# A nanobody along a strand of janus-A

A cysteine lay at the centre of this site, on a strand whose backbone was open to hydrogen bonding. Around it were acidic side chains, a helix and a loop bearing a tyrosine. The target was sex-regulated protein janus-A from Cherax quadricarinatus, and the binder was a nanobody. Every structure and binding effect described here was computed, not measured.

Target sequence: MILLLYQLCYFPLLLVSHCWLCEPPRAMASLLGKVDDVDIDSGTFKYILIKVHHSPPEGTETSKFITRGYRSASFHSDVYDQVVPGIEKLGLDCECVGGGRIQHNPDTKTIEVYGYSQGYGKADHSITVGLLKAKYPDYNKITFSNDGY

Starting nanobody: QVQLQESGGGLVQAGGSLRLSCTTSGFTFGDREVSWFRQAPGEEREFVGAIDWSDGSTDYADSVKGRFTISRDNAKNTFYLQMNSLKTEDTAVYYCAKKKHRSTGYNVELYAYWGQGTQVTVSS

Here is the predicted structure of the unmutated complex.
Amino acid sequence: MILLLYQLCYFPLLLVSHCWLCEPPRAMASLLGKVDDVDIDSGTFKYILIKVHHSPPEGTETSKFITRGYRSASFHSDVYDQVVPGIEKLGLDCECVGGGRIQHNPDTKTIEVYGYSQGYGKADHSITVGLLKAKYPDYNKITFSNDGY
Amino acid sequence: QVQLQESGGGLVQAGGSLRLSCTTSGFTFGDREVSWFRQAPGEEREFVGAIDWSDGSTDYADSVKGRFTISRDNAKNTFYLQMNSLKTEDTAVYYCAKKKHRSTGYNVELYAYWGQGTQVTVSS
């Protein structure tokens, strides 16, 4: 099939932005945008920081960080094993760039990020906190420590 | 199914060179990296080096930097470990290995797939 030829119908903001005959085909949503930035449980659990890569056959590679953590995981690898298949089905590549632990208390609206993964190493917790602050803008305290396990 | 098989081991005098091969099959979507490990008698497996085939970047253990080089041949699904300036301390069984999923770090626990190993013996 023909790669989509985008025909844009632009109107000034003072005019109705809709033109039924000229409305352009919508661009496909970014593949990276289909992956949630944050998916974590409540309570205390192991977490990983993942860099998700979109490497189109032609064009520039793009990427973003995501965080995942579940109470059900005994090891950091259990979290990763659970996450990878869903992301790879979208045609995206995963790279685990470290782990740690999260204490997430929704009752007090607090999150603490700390520790490391013996296998994957310590995640850059400042990245994780940035993602968490964007997801939970109403939380009272979202912080990290480079100490602990 | 993922398989790796090493070859090219043998006896070599100190100061000599040897090239190991790792033939691979069953690599799938998202597979980016092959690593070399070695194990001397009575010791744990030790990281030697790794190559990311997507961009060709390499990383090496300090004990082998400047002496060992990892490369690949995508057409043959084969990775190589070129070992130069060999020392008696390099005597070990050498393994190629692959992680289950891409990650940072080279802890042996991250590796789900291993070859059978090939013996390298460096005589004085």

Numbering ran sequentially along each chain, following no antibody scheme. The nanobody began by engaging mostly through CDR3. Its Lys100 and His101 met the target's helix around Asp81, its Arg102 and Thr104 bonded to the backbone of that cysteine, Cys96, and its Asn107 and Leu110 reached the target loop from Gln118 to Tyr120. From CDR1, Arg32 formed a salt bridge with target Asp93. Each mutant was made from the best design so far, the baseline, and compared with it.

## CDR3 at the loop and the helix

S103T/N107V/L110I was predicted to reduce binding relative to the baseline. Thr103 and Ile110 kept the contacts of their predecessors, but valine had no polar side chain to reproduce Asn107's hydrogen bond to the backbone of target Gln118. The nanobody's Arg32 also lost its salt bridge, and either loss may have contributed.

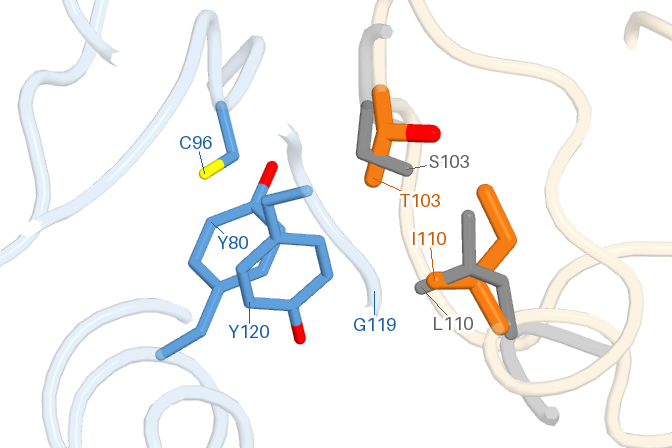
S103T and L110I beside target Cys96, Gly119 and Tyr120, with old side chains gray, new ones orange and target residues blue. Here and below, any dashes link polar atoms that lie close in one sampled model; the discussion ignores those that don't recur across predictions.

The binding prediction for K100Y/H101W/T104I was a large loss. The model could not place this mutant reliably. The edits removed Lys100's salt bridge to target Asp81, His101's hydrogen bond to the same residue and Thr104's hydroxyl, so trading polar groups for greasy bulk was a plausible cause.

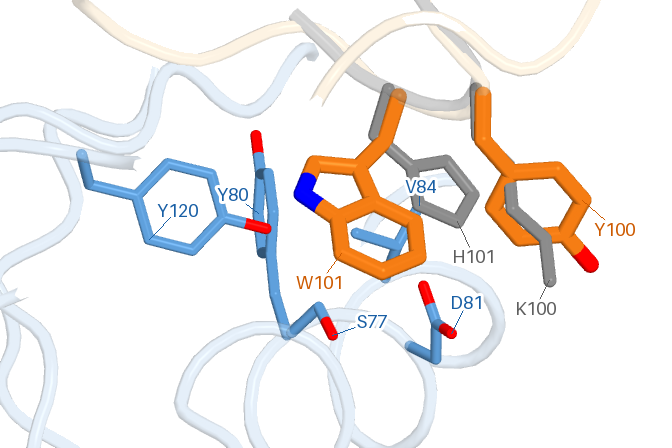
H101W and K100Y, laid onto the earlier pose, near target Tyr80, Asp81 and Val84.

## The acidic residues and the central strand

Mutant G30R/H101Y/N107S behaved in the model as an improved binder and became the baseline. Where Gly30 had only grazed target Asp93, Arg30 formed salt bridges with both Glu88 and Asp93, while the nanobody's Arg32 gave up its own. Tyr101 lay against target Tyr80, Asp81 and Val84 without histidine's hydrogen bond, and Ser107 hardly reached the target loop. The new charge pairing looked the likeliest benefit, though it was not isolated.

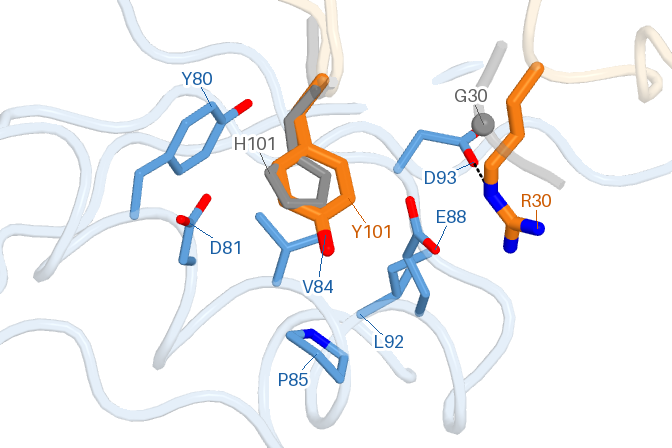
H101Y and G30R with target Tyr80, Asp81, Val84, Glu88 and Asp93.

What T104E/L110I did to predicted binding was reduce it sharply. Glu104 kept the backbone pairing with target Cys96, but lost threonine's hydrogen bond to the Tyr120 backbone and brought a negative charge close to Glu95. Ile110 sat much as leucine had. Repulsion and the missing bond probably outweighed the contacts that the nanobody's Ser107 and Glu109 gained with the target loop.

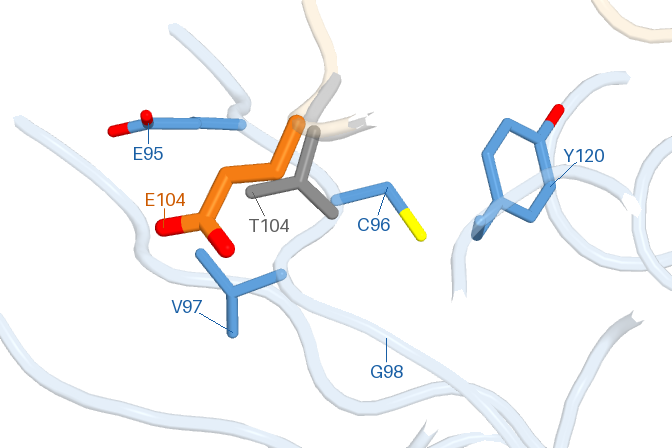
T104E among target Glu95, Cys96, Val97 and Tyr120.

For Y101M/R102W, the computed verdict was a large loss. No dependable complex emerged. Arg102 had paired with target Glu95, a salt bridge that tryptophan could not supply, and methionine removed the ring that had rested on the helix.

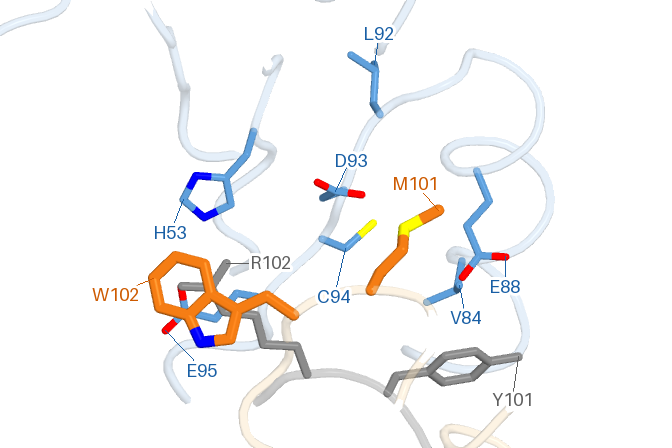
R102W and Y101M with target His53, Val84, Glu88 and Glu95.

Mutant Y101F/S107I was modelled as a severely compromised binder. Its position on the target was uncertain. Each edit removed a hydroxyl, yet neither Tyr101 nor Ser107 had hydrogen-bonded to the target in this baseline, so the contacts did not explain the drop.

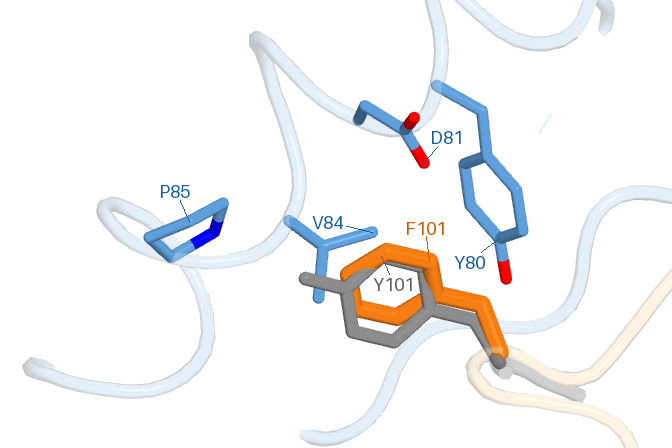
Y101F, laid onto the earlier pose, beside target Tyr80, Asp81, Val84 and Pro85.

R102S/S103R/L110Y greatly weakened predicted binding. The mutant found no convincing orientation. An arginine one position along apparently could not replace Arg102 at target Glu95, and the larger residues at 103 and 110 may have crowded target Tyr120.

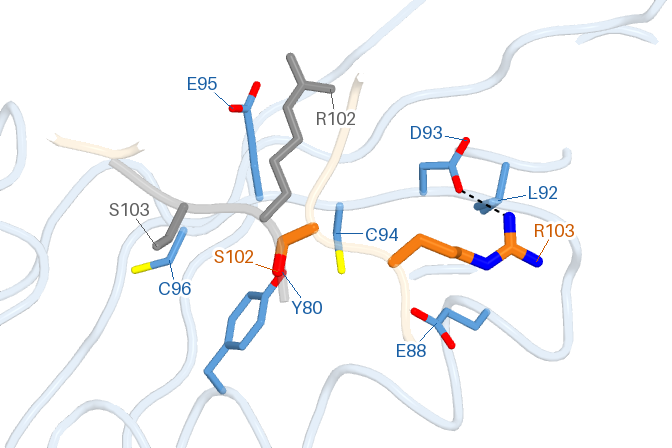
R102S and S103R with target Tyr80, Asp93, Glu95 and Cys96.

The call on R30Y/Y101V was a large predicted loss. With no trustworthy structure, only the old contacts offered clues: Arg30's attraction to target Glu88 and Asp93 was removed, and valine offered the helix less surface than tyrosine had.

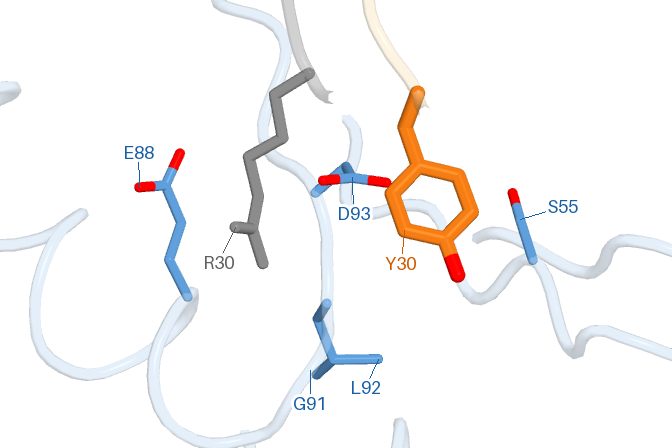
R30Y near target Glu88, Gly91, Leu92 and Asp93.

Mutant Y101V/R102Q/G105Q came out as a far poorer binder in the computation. It too lacked a reliable placement. Besides shrinking the side chain on the helix, it neutralized the partner of target Glu95 and replaced a flexible glycine that had just brushed target Gly119. Any of these could have mattered.

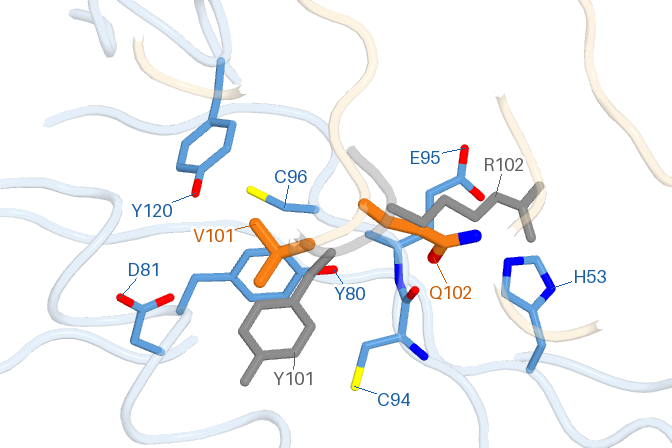
R102Q and Y101V, laid onto the earlier pose, with target Tyr80, Asp81, Glu95 and Cys96.

## The flanks of the site

F29R/L110I improved predicted binding, and this mutant became the baseline. Arg29, like the phenylalanine before it, only skimmed target Asp93, and Ile110 rested on target Gly119 and Tyr120 as leucine had. The new hydrogen bonds appeared elsewhere, from Arg30 to the backbone of target Leu92 and from Ser107 to that of target Gln118. Extra positive charge near an acidic patch, or a subtle settling of the loops, may have helped.

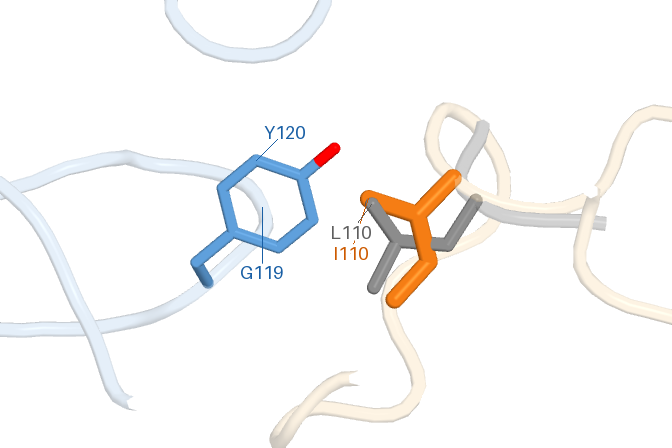
L110I against target Gly119 and Tyr120.

The prediction for R30H/Y101A/S107T was a large loss of binding. His30 still touched target Glu88 and hydrogen-bonded to Asp93, but arginine's salt bridges and bonds to the target backbone were gone. Ala101 no longer reached target Asp81, and Thr107 exchanged the bond to target Gln118 for contact with Gly119. The interface seemed to have thinned in several places at once.

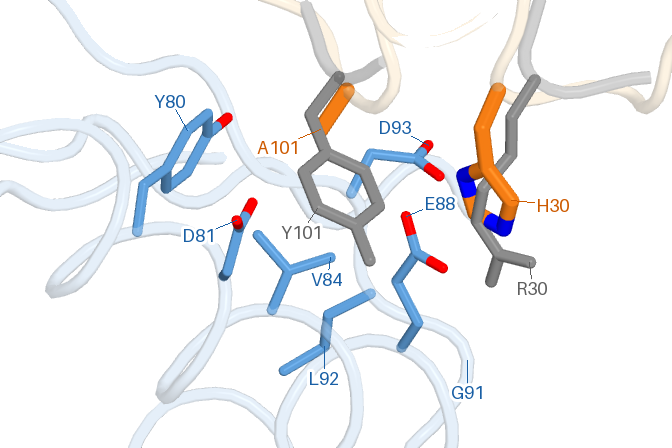
R30H and Y101A with target Tyr80, Val84, Glu88 and Asp93.

## The middle of CDR3

Mutant R102N/S103F/T104L behaved as a much weaker binder in the model. It also docked differently. Asn102 bonded to the backbone of target Cys96 but had no salt bridge to Glu95, Phe103 lay against target Ser77, Gly119 and Tyr120, and Leu104 paired its backbone with target Gly119 instead of Cys96. CDR3 had apparently slipped from the strand toward the loop.

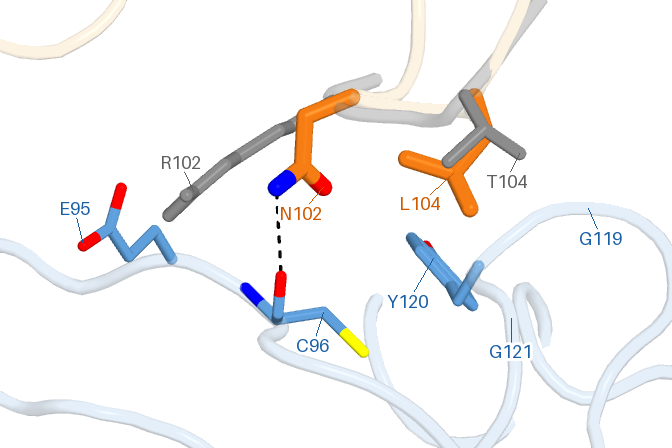
R102N and T104L, with the old binder laid onto the new pose, near target Glu95, Cys96, Gly119 and Tyr120.

The expected effect of Y101P/S103Y/I110M was to cut binding steeply. The model settled on no clear arrangement. Proline may have distorted the backbone beside the nanobody's Arg102, and tyrosine may have been too large for Ser103's place against target Cys96 and Tyr120.

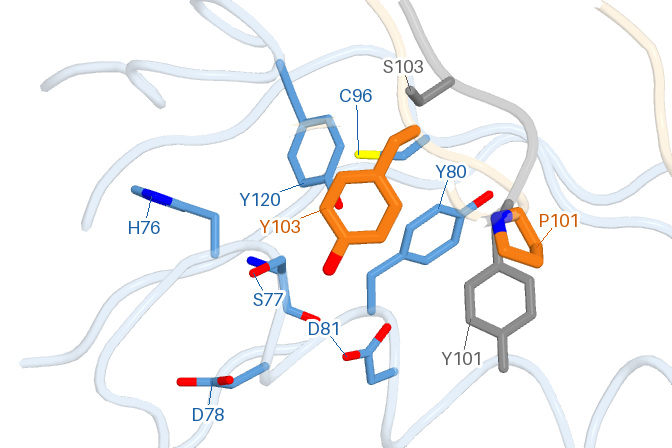
Y101P and S103Y, laid onto the earlier pose, with target Tyr80, Asp81, Cys96 and Tyr120.

The computed result for Y101L/R102L was a heavy loss. Its docking remained unresolved. Leucines offered neither a flat ring for the helix nor a charge for target Glu95, which suggested that hydrophobic surface alone was not enough here.

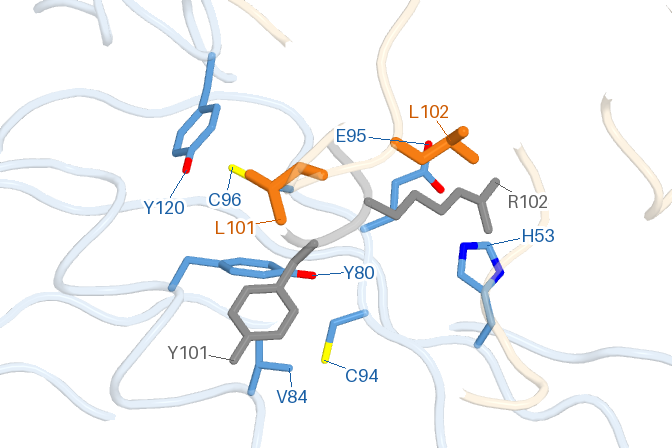
Y101L and R102L with target Tyr80, Val84, Glu95 and Cys96.

## CDR1 and the loop-facing side of CDR3

Mutant R30G/Y101R/S107R was predicted to be a compromised binder. Gly30 made no lasting contact with the target, and Arg107 leaned on target Gly119 without the bond to Gln118. The nanobody's Thr104 lost its bond to target Tyr120, and its Lys100 no longer nestled against target Asp81. Arg101, however, kept the helix contacts and added a salt bridge to Asp81, which may have limited the damage.

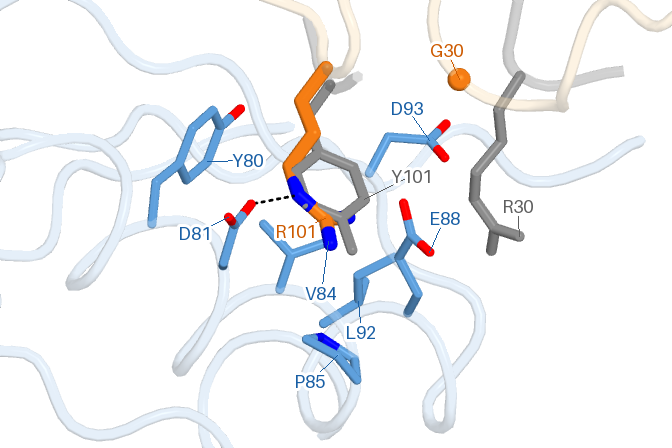
Y101R and R30G with target Tyr80, Asp81, Val84, Glu88 and Asp93.

For R30N/S103M/E109H, the binding forecast was a large loss. No credible complex was found. The edits took away the charge facing target Glu88 and Asp93, enlarged the residue against Cys96, and replaced the nanobody's Glu109, which had bonded to the backbone of target Gly119. Their effects could not be separated.

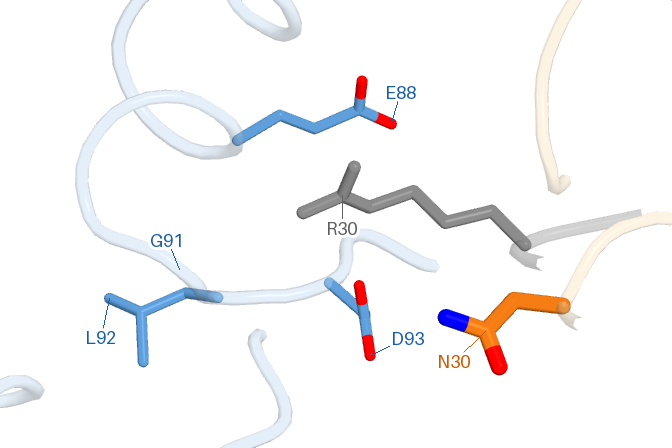
R30N, laid onto the earlier pose, beside target Glu88, Leu92 and Asp93.

R29Q/T104F/I110N strongly reduced modelled binding relative to the baseline. The mutant's placement was again uncertain. Phenylalanine lacked Thr104's hydroxyl and may have fitted poorly beside target Val97, while asparagine put a polar group where Ile110 had covered target Gly119 and Tyr120. CDR1 also lost a positive charge.

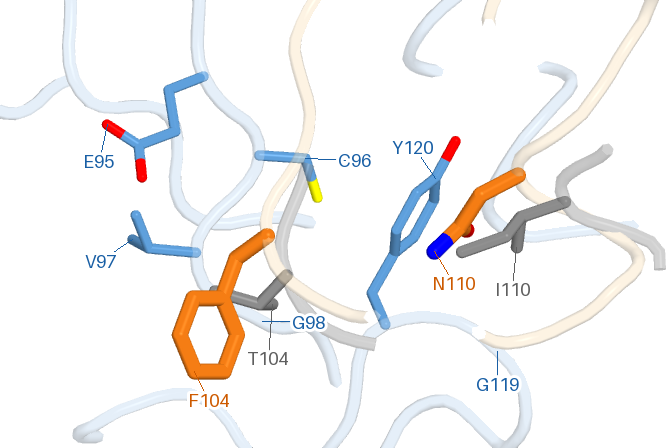
T104F and I110N with target Cys96, Val97, Gly119 and Tyr120.

## The whole interface

The best design carried F29R/G30R/H101Y/N107S/L110I. It was predicted to bind far better than the starting nanobody, and its interface was modelled with confidence.

Final sequence: QVQLQESGGGLVQAGGSLRLSCTTSGFTRRDREVSWFRQAPGEEREFVGAIDWSDGSTDYADSVKGRFTISRDNAKNTFYLQMNSLKTEDTAVYYCAKKKYRSTGYSVEIYAYWGQGTQVTVSS

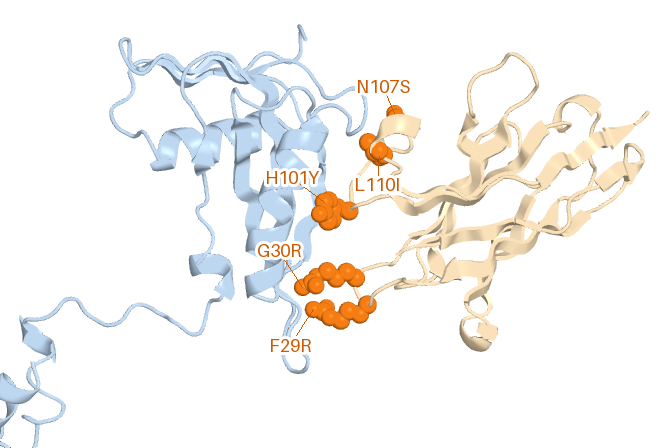
The final complex, with the target pale blue, the nanobody pale orange and the side chains that differ from the start as orange spheres.

So what did this target want? Every mutant combined edits, so each preference remained an inference. The predictions favored positive side chains facing the target's acids: Arg30 at Glu88 and Asp93, Lys100 at Asp81, and Arg102 at Glu95. They favored binder positions 102 and 104 pairing backbone to backbone with target Cys96, with a small serine at 103 and a threonine at 104 that also bonded to the backbone of target Tyr120. On either side, they favored Tyr101 on the helix, and Ser107, Glu109 and a hydrophobic Ile110 along the target loop.

The changes to avoid were those found in the mutants with weaker predicted binding: removing the arginine at binder position 30 or 102, adding bulk at 103 or 104, replacing the ring at 101 with a small or aliphatic side chain, and placing an acid next to target Glu95.